# Shaping a minibinder for a fungal TT1751-like protein

The target is a TT1751-like protein from the Agaricales, an order of mushroom-forming fungi, and the sequence used here may be one domain of it. The binding site spans helices, strands and loops, mixing aromatic and aliphatic side chains with polar groups.

Target sequence: MHNNAKQASTTPADLSTNPPSPTTTMSKSVTNFTGQLVTFTTSVPYAEVITRLETALHKETSSAKWFPAMRAAKSKEDVEKALHDIIGNDDFIYFLQLPMHWVNFFKPGTGSVIVYVIGNPVIAQTMMVEDIRVAFNIPPRILVVGKENGQGTEIHYHLPSAVYAIDDNPALKTAALILDEKLEAFIRKITAESSM

Starting binder, 87 residues: SQFEKENQDTLDHIARQLRVILKEVPDDPELVEMVEEILEQLSENLGDAVQGLRELADKTDDPILKMFVQMLLMQLMNVEMSEAAIN

Predicted complex (target, then binder):
């Protein structure tokens, strides 16, 4: 399926002054795009990756302060200040976690499975104003999978630029590429192996 | 087990967040009673705690509180499912 509308079909002089159709029906459209799944594999044990992850997200401070701060906020500047108070110059705040260990009931031996939902509301708003469909994929989710007996950890996430910027929108693409870099740096930090 | 520890850690986080909510709405006795009941049910009956969160989300007109309660509900539903799978 390919969109060739700019070569089509509509007259160039029609600036959409036509009145709305008097009858509308439900419609469906499908937009194809290519997603990318990023995977990091590390020998760092699962429990240690989780500890590093929660520390880097400021989980304890976020848990204590984010809800009251958001409830009190009256402006974008209030949100920015609250975020800085919690995470300083870091990029991501903790929002929630979803343990998915129930999957082992259906596929024994899968090991530890948890999803963390993380993000940065200031970064998120810059993308949502460009394309509201970004709301479908934010905040970013990271899947953390551990092997039994401390034998290592996998982290997976959908590459933001591949799933947020599905149309040609340069401002959205630029913002999503910056988020790609921040997320990769964050994951590299929590999966870093000892040199020796 | 690691599964049980992470489920319990998530329940502890939910409880902490509910106590933060209590500190934010001390002047609404009906909300306070609902939240305190949910806190009790977290250790007694996860299904009743889930239902309590649904009712709290439906009752409040505060959009920020509603959003946070819905986030807690999502987490608790996953813990409930994970607990059933383990037990």

The binder meets this surface mainly with two helices. Helix 1 runs from target Tyr46 and His101, past Ser63 and Tyr94, to Phe67 and Arg71. Helix 4 returns from target Phe67 along the strand from Phe95 to Pro99, ending near Trp102 and Phe105.

All structures and binding changes here are computed, with nothing measured in the lab. Each mutant adds substitutions to the current lead, the best binder so far, and is compared with it.

## Around target Phe67, Tyr94 and Trp102

After I21F and A85V, how well does the binder bind?

Result: Probably about as well as before, so the starting design remains the current lead. Binder Ile21 rests against target Phe67, whereas the larger Phe21 finds no steady partner. Binder Val85 keeps alanine's contact with target Phe105 but loses Trp102. The added bulk seems to buy little.

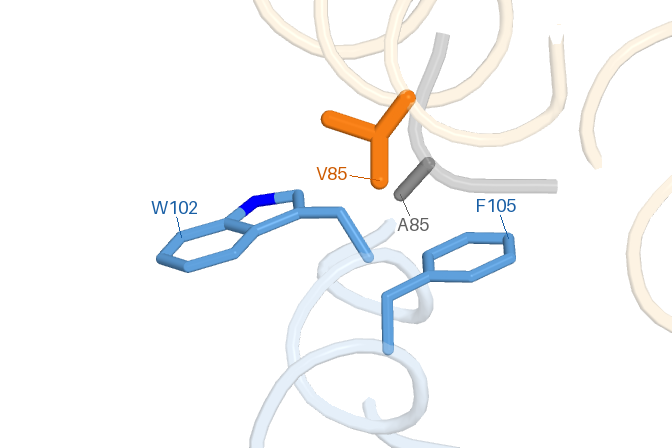
A85V beside target Trp102 and Phe105, with the old side chain in gray, the new one in orange and target residues in blue. Here and below, any dashes link polar atoms that lie close in one sampled model; a bond that most other predictions lack is treated as absent in the text.

Would H13Y, D62E and F68R hurt the binder's grip?

Result: Yes, predicted binding weakens, and the mutant is dropped. In the current lead, His13 hydrogen-bonds to target Ser63 and Tyr94, Asp62 forms a salt bridge with target Arg71, and Phe68 lies against target Trp66 and Phe67. The mutant cannot be placed reliably, so its contacts are unknown and no single substitution can be blamed.

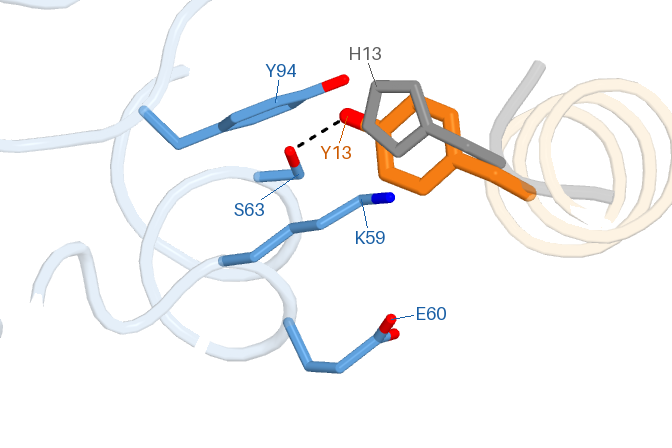
H13Y with target Lys59, Glu60, Ser63 and Tyr94.

Do F68A and N78F make the complex less stable?

Result: Yes, it is predicted to be less stable, and neither is kept. Alanine removes the binder ring that meets target Trp66 and Phe67, while Phe78 adds bulk where asparagine touches target Leu98 and Met100. Either could be costly, but the modelled arrangement is too uncertain to tell.

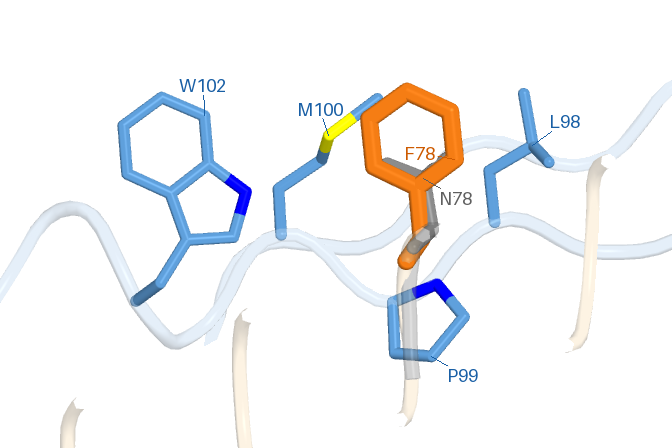
N78F near target Leu98, Pro99, Met100 and Trp102.

How well does the binder bind with L65I alone?

Result: Probably less well, so Leu65 stays. This binder leucine contacts target Phe67, and with isoleucine no dependable binding position emerges. The two are equal in size, which suggests that shape matters: isoleucine branches next to the backbone and may fit this helical position poorly.

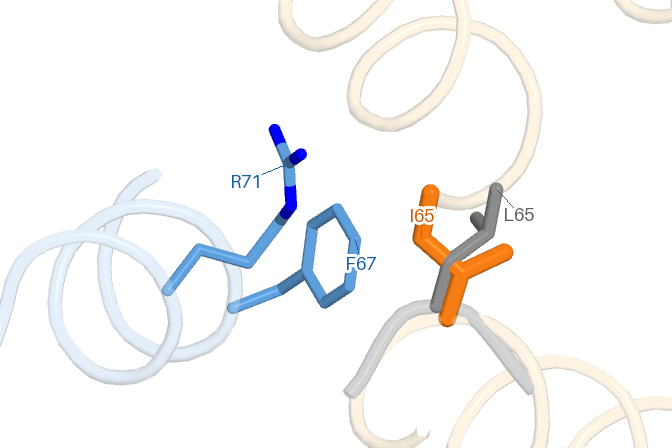
L65I beside target Phe67 and Arg71.

Would H13D loosen the binder's hold?

Result: No, it is predicted to tighten it, and this mutant becomes the current lead. Binder Asp13 keeps histidine's hydrogen bonds to target Ser63 and Tyr94 and adds contact with Lys59. A carboxylate plausibly suits a spot lined with hydroxyls and close to a positive charge. Binder Val20 also gains contact with target Ala64.

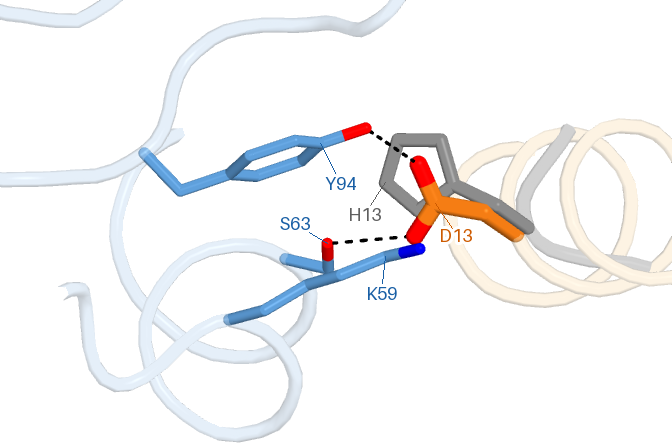
H13D with target Lys59, Ser63 and Tyr94.

## Along helix 4

Do F68K, S82T and A85L destabilize the association?

Result: No, computed stability is about the same, and none is carried forward. Binder Lys68 still meets target Phe67 but gives up Trp66 and Met70. At binder position 82, the hydrogen bond moves from the backbone of target Pro99 to that of Trp102, while binder Leu85 trades target Trp102 for Phe106 and keeps Phe105. Gains at one end of the helix may offset losses at the other.

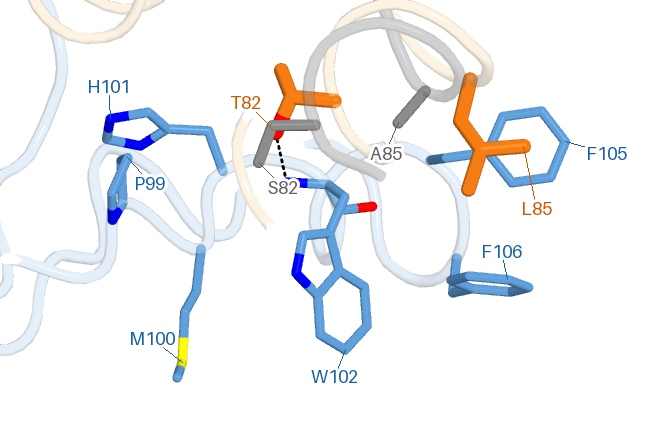
A85L and S82T near target Pro99, His101, Trp102, Phe105 and Phe106.

After Q17N, L65M and S82D, how does binding compare?

Result: It is probably much the same, so the current lead stands. Binder Asp82 hydrogen-bonds to the backbone of target His101 and Trp102 instead of Pro99, and binder Met65 reaches target Arg71 as well as Phe67. Shortening binder Gln17 to asparagine, however, leaves it only grazing target Ser63.

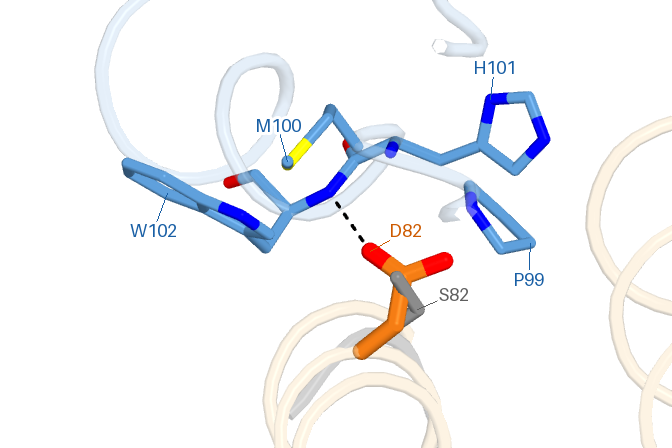
S82D with target Pro99, Met100, His101 and Trp102.

## Helix 1, from target Tyr46 to Arg71

Would E6D and Q17R hurt the binder's grip?

Result: No, predicted binding improves, and both join the current lead. Binder Asp6 preserves glutamate's hydrogen bonds to target Tyr46 and His101 with a shorter, less flexible side chain. Where binder Gln17 simply touches target Ser63, arginine hydrogen-bonds to it, lies against target Tyr94 and bonds to the Phe95 backbone. That reach is a plausible explanation, though neither substitution is tested alone.

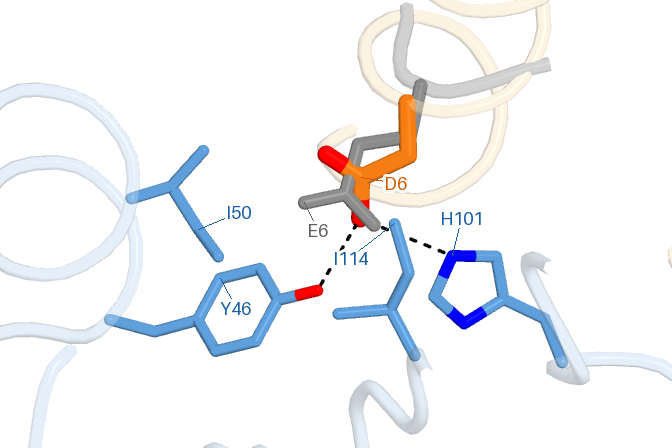
E6D among target Tyr46, Ile50, His101 and Ile114.

Do E24Q, L65N and S82Y make the complex less stable?

Result: Yes, predicted stability falls sharply, and all are discarded. Neutral binder Gln24 still hydrogen-bonds to target Arg71 but cannot form glutamate's salt bridge. Polar binder Asn65 loses target Phe67, and binder Tyr82 loses serine's hydrogen bonds to the target backbone at Pro99 and His101. Any of these losses could contribute.

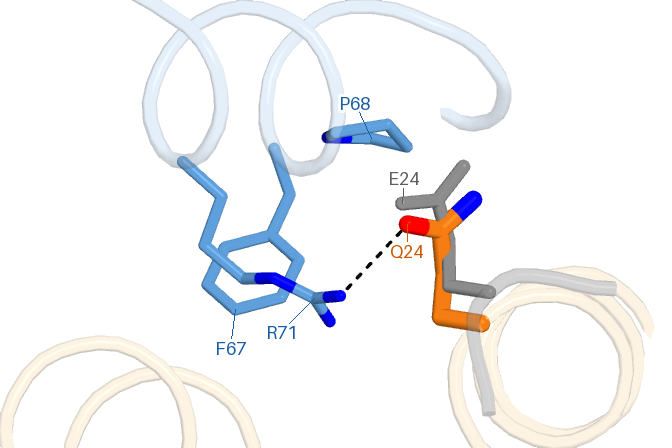
E24Q beside target Phe67, Pro68 and Arg71.

After D6F, how well does the binder bind?

Result: Probably far less well, so Asp6 stays. The binder's new ring still touches target Tyr46 and His101 but cannot hydrogen-bond to them, and neighbouring binder residues Gln2, Phe3 and Thr10 lose contacts too. Since glutamate and aspartate both make those bonds, this position appears to need a polar partner for the target's rings.

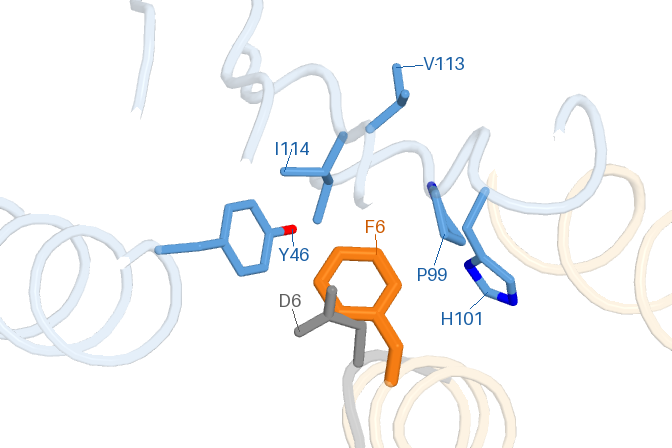
D6F with target Tyr46, Pro99, His101, Val113 and Ile114.

Would F3Y, D9E and F68Y weaken the binder's hold?

Result: Yes, weaker binding is predicted, and the current lead is unchanged. The new hydroxyls do find partners: binder Tyr3 bonds to target Asn104 and the Gly111 backbone, and binder Tyr68 to the target's Ser63 backbone. But binder Glu9 loses aspartate's salt bridge to target Lys59 and hydrogen bond to Gln97, while staying near the target's negative Glu54. Those losses may outweigh the new bonds.

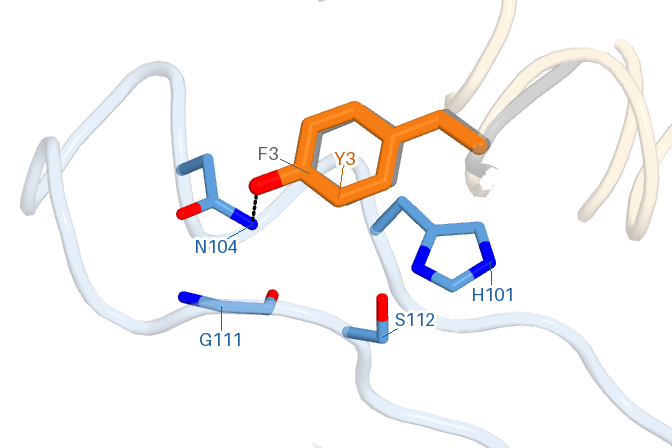
F3Y with target His101, Asn104, Gly111 and Ser112.

## The target's Phe67 patch and neighbouring strand

Does I64V make the association less stable?

Result: No, modelled stability is about the same, and the mutant is not adopted. Binder Val64 touches target Phe67, Met70 and Arg71 just as isoleucine does, so the extra carbon seems dispensable.

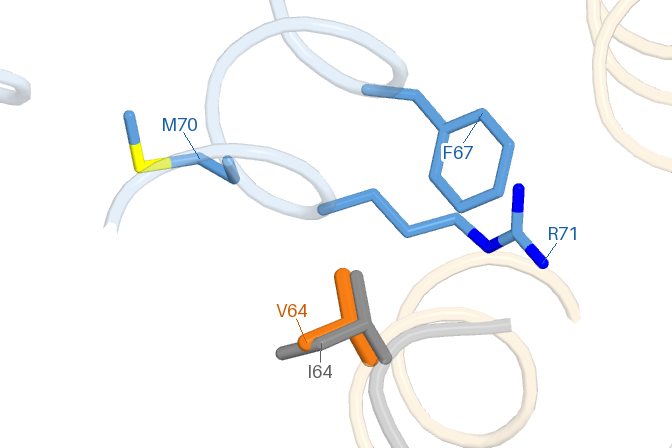
I64V beside target Phe67, Met70 and Arg71.

How well does the binder bind after T10A?

Result: Probably better, making this the current lead. Binder Ala10 gives up threonine's hydrogen bond to target Gln97 but remains against Gln97 and Pro99. Meanwhile, binder Met74, Gln75 and Val79 gain contacts with target Leu96, Gln97 and Pro99, respectively. A smaller residue on helix 1 may let helix 4 settle closer to the strand.

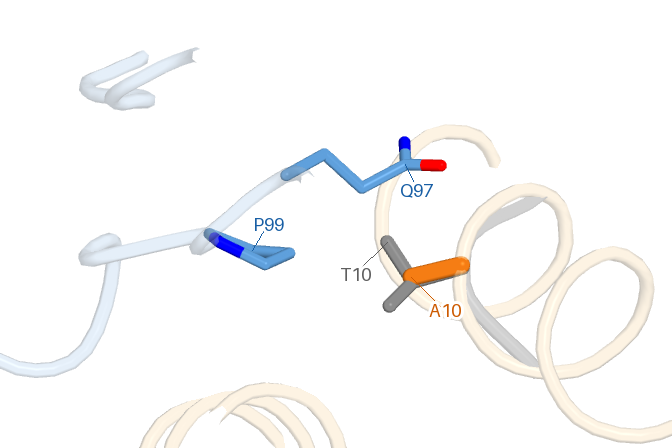
T10A with target Gln97 and Pro99.

Would F68L hurt the binder's grip?

Result: Yes, it is expected to weaken binding, so Phe68 is retained. The binder's ring spans target Trp66, Phe67 and Met70, whereas leucine reaches only Phe67. Broad coverage of this hydrophobic patch seems to matter. Lysine narrows the contact similarly in the earlier mutant, where the accompanying substitutions may compensate.

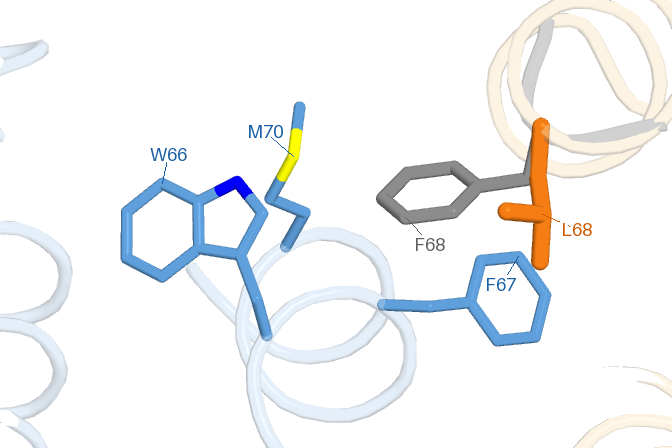
F68L beside target Trp66, Phe67 and Met70.

Do I64V and N78S together destabilize the complex?

Result: No, it is predicted to become more stable, and both enter the current lead. Binder Val64 again keeps isoleucine's contacts. Binder Ser78 stays against target Leu98 and adds a hydrogen bond to the Pro99 backbone, although binder Met74 loses its strand contacts. Because I64V alone changes little in an earlier lead, N78S is the likelier contributor.

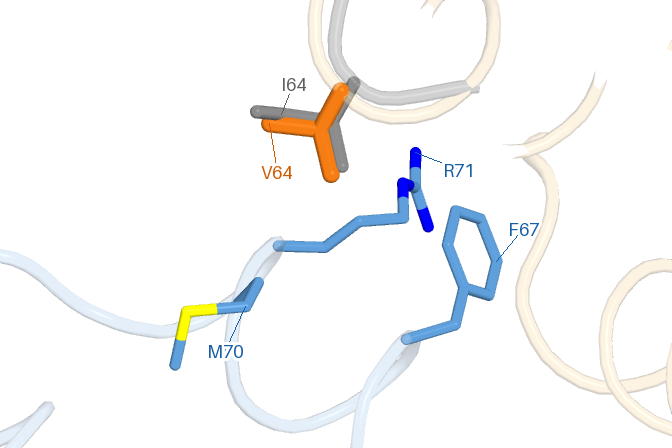
I64V with target Phe67, Met70 and Arg71.

After N7L, R16F and A85V, how well does the binder bind?

Result: Probably better, and all are carried forward. Binder Asn7 and Arg16 only brush the target, whereas leucine sits against target Pro99 and phenylalanine against target Ser63 and Ala64. Binder Val85 keeps target Trp102 and adds Phe105. Filling loose spots with nonpolar side chains may explain the gain, but the credit cannot be divided.

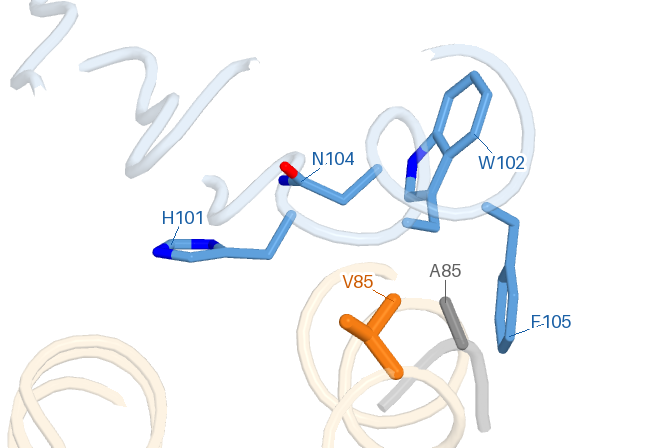
A85V near target His101, Trp102, Asn104 and Phe105.

Would M71Q loosen the binder's hold?

Result: No, predicted binding holds steady, and the current lead keeps Met71. This binder methionine rests on target Phe95, while glutamine only skims Phe95 and Leu96. That contact apparently contributes little.

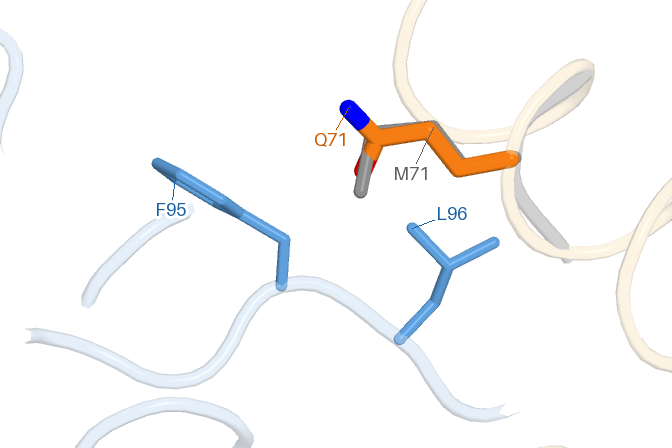
M71Q beside target Phe95 and Leu96.

## What this target wants from a binder

The best design carries E6D, N7L, T10A, H13D, R16F, Q17R, I64V, N78S and A85V. It is predicted to bind far better than the starting design, with a confidently modelled interface.

Final sequence: SQFEKDLQDALDDIAFRLRVILKEVPDDPELVEMVEEILEQLSENLGDAVQGLRELADKTDDPVLKMFVQMLLMQLMSVEMSEAVIN

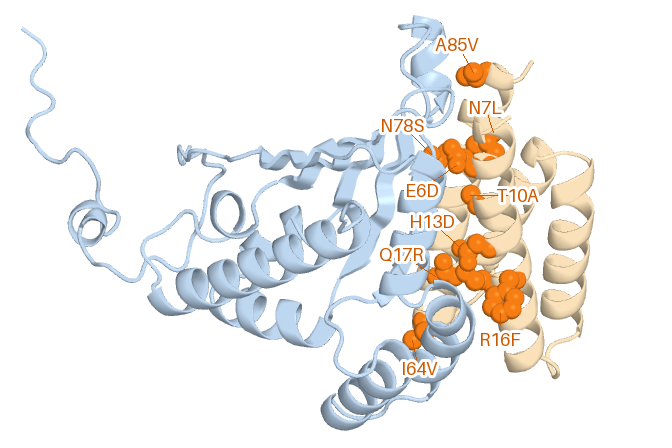
The whole final complex, with the target in pale blue, the binder in pale orange and side chains that differ from the start as orange spheres.

On binder helix 1, the predictions favor short acidic side chains: Asp6 facing target Tyr46 and His101, and Asp13 facing target Lys59, Ser63 and Tyr94. They also favor a small alanine at position 10, against the target strand. Binder Leu7, Phe16 and Arg17 have support only from combined substitutions, as do the salt bridges from binder Asp9 and Glu24 to target Lys59 and Arg71.

On binder helix 4, the predictions favor Phe68 and Leu65 against the hydrophobic patch around target Phe67, with valine or isoleucine at position 64. Serines at binder positions 78 and 82 appear well suited to bonding with the target backbone around Pro99, and binder Val85 covers target Trp102 and Phe105.

The clearest things to avoid in the binder, according to single substitutions, are phenylalanine at 6, isoleucine at 65 and leucine at 68. The predictions also strongly disfavor combining a neutral residue at 24, a polar one at 65 and a bulky one at 82, at least as Gln24, Asn65 and Tyr82.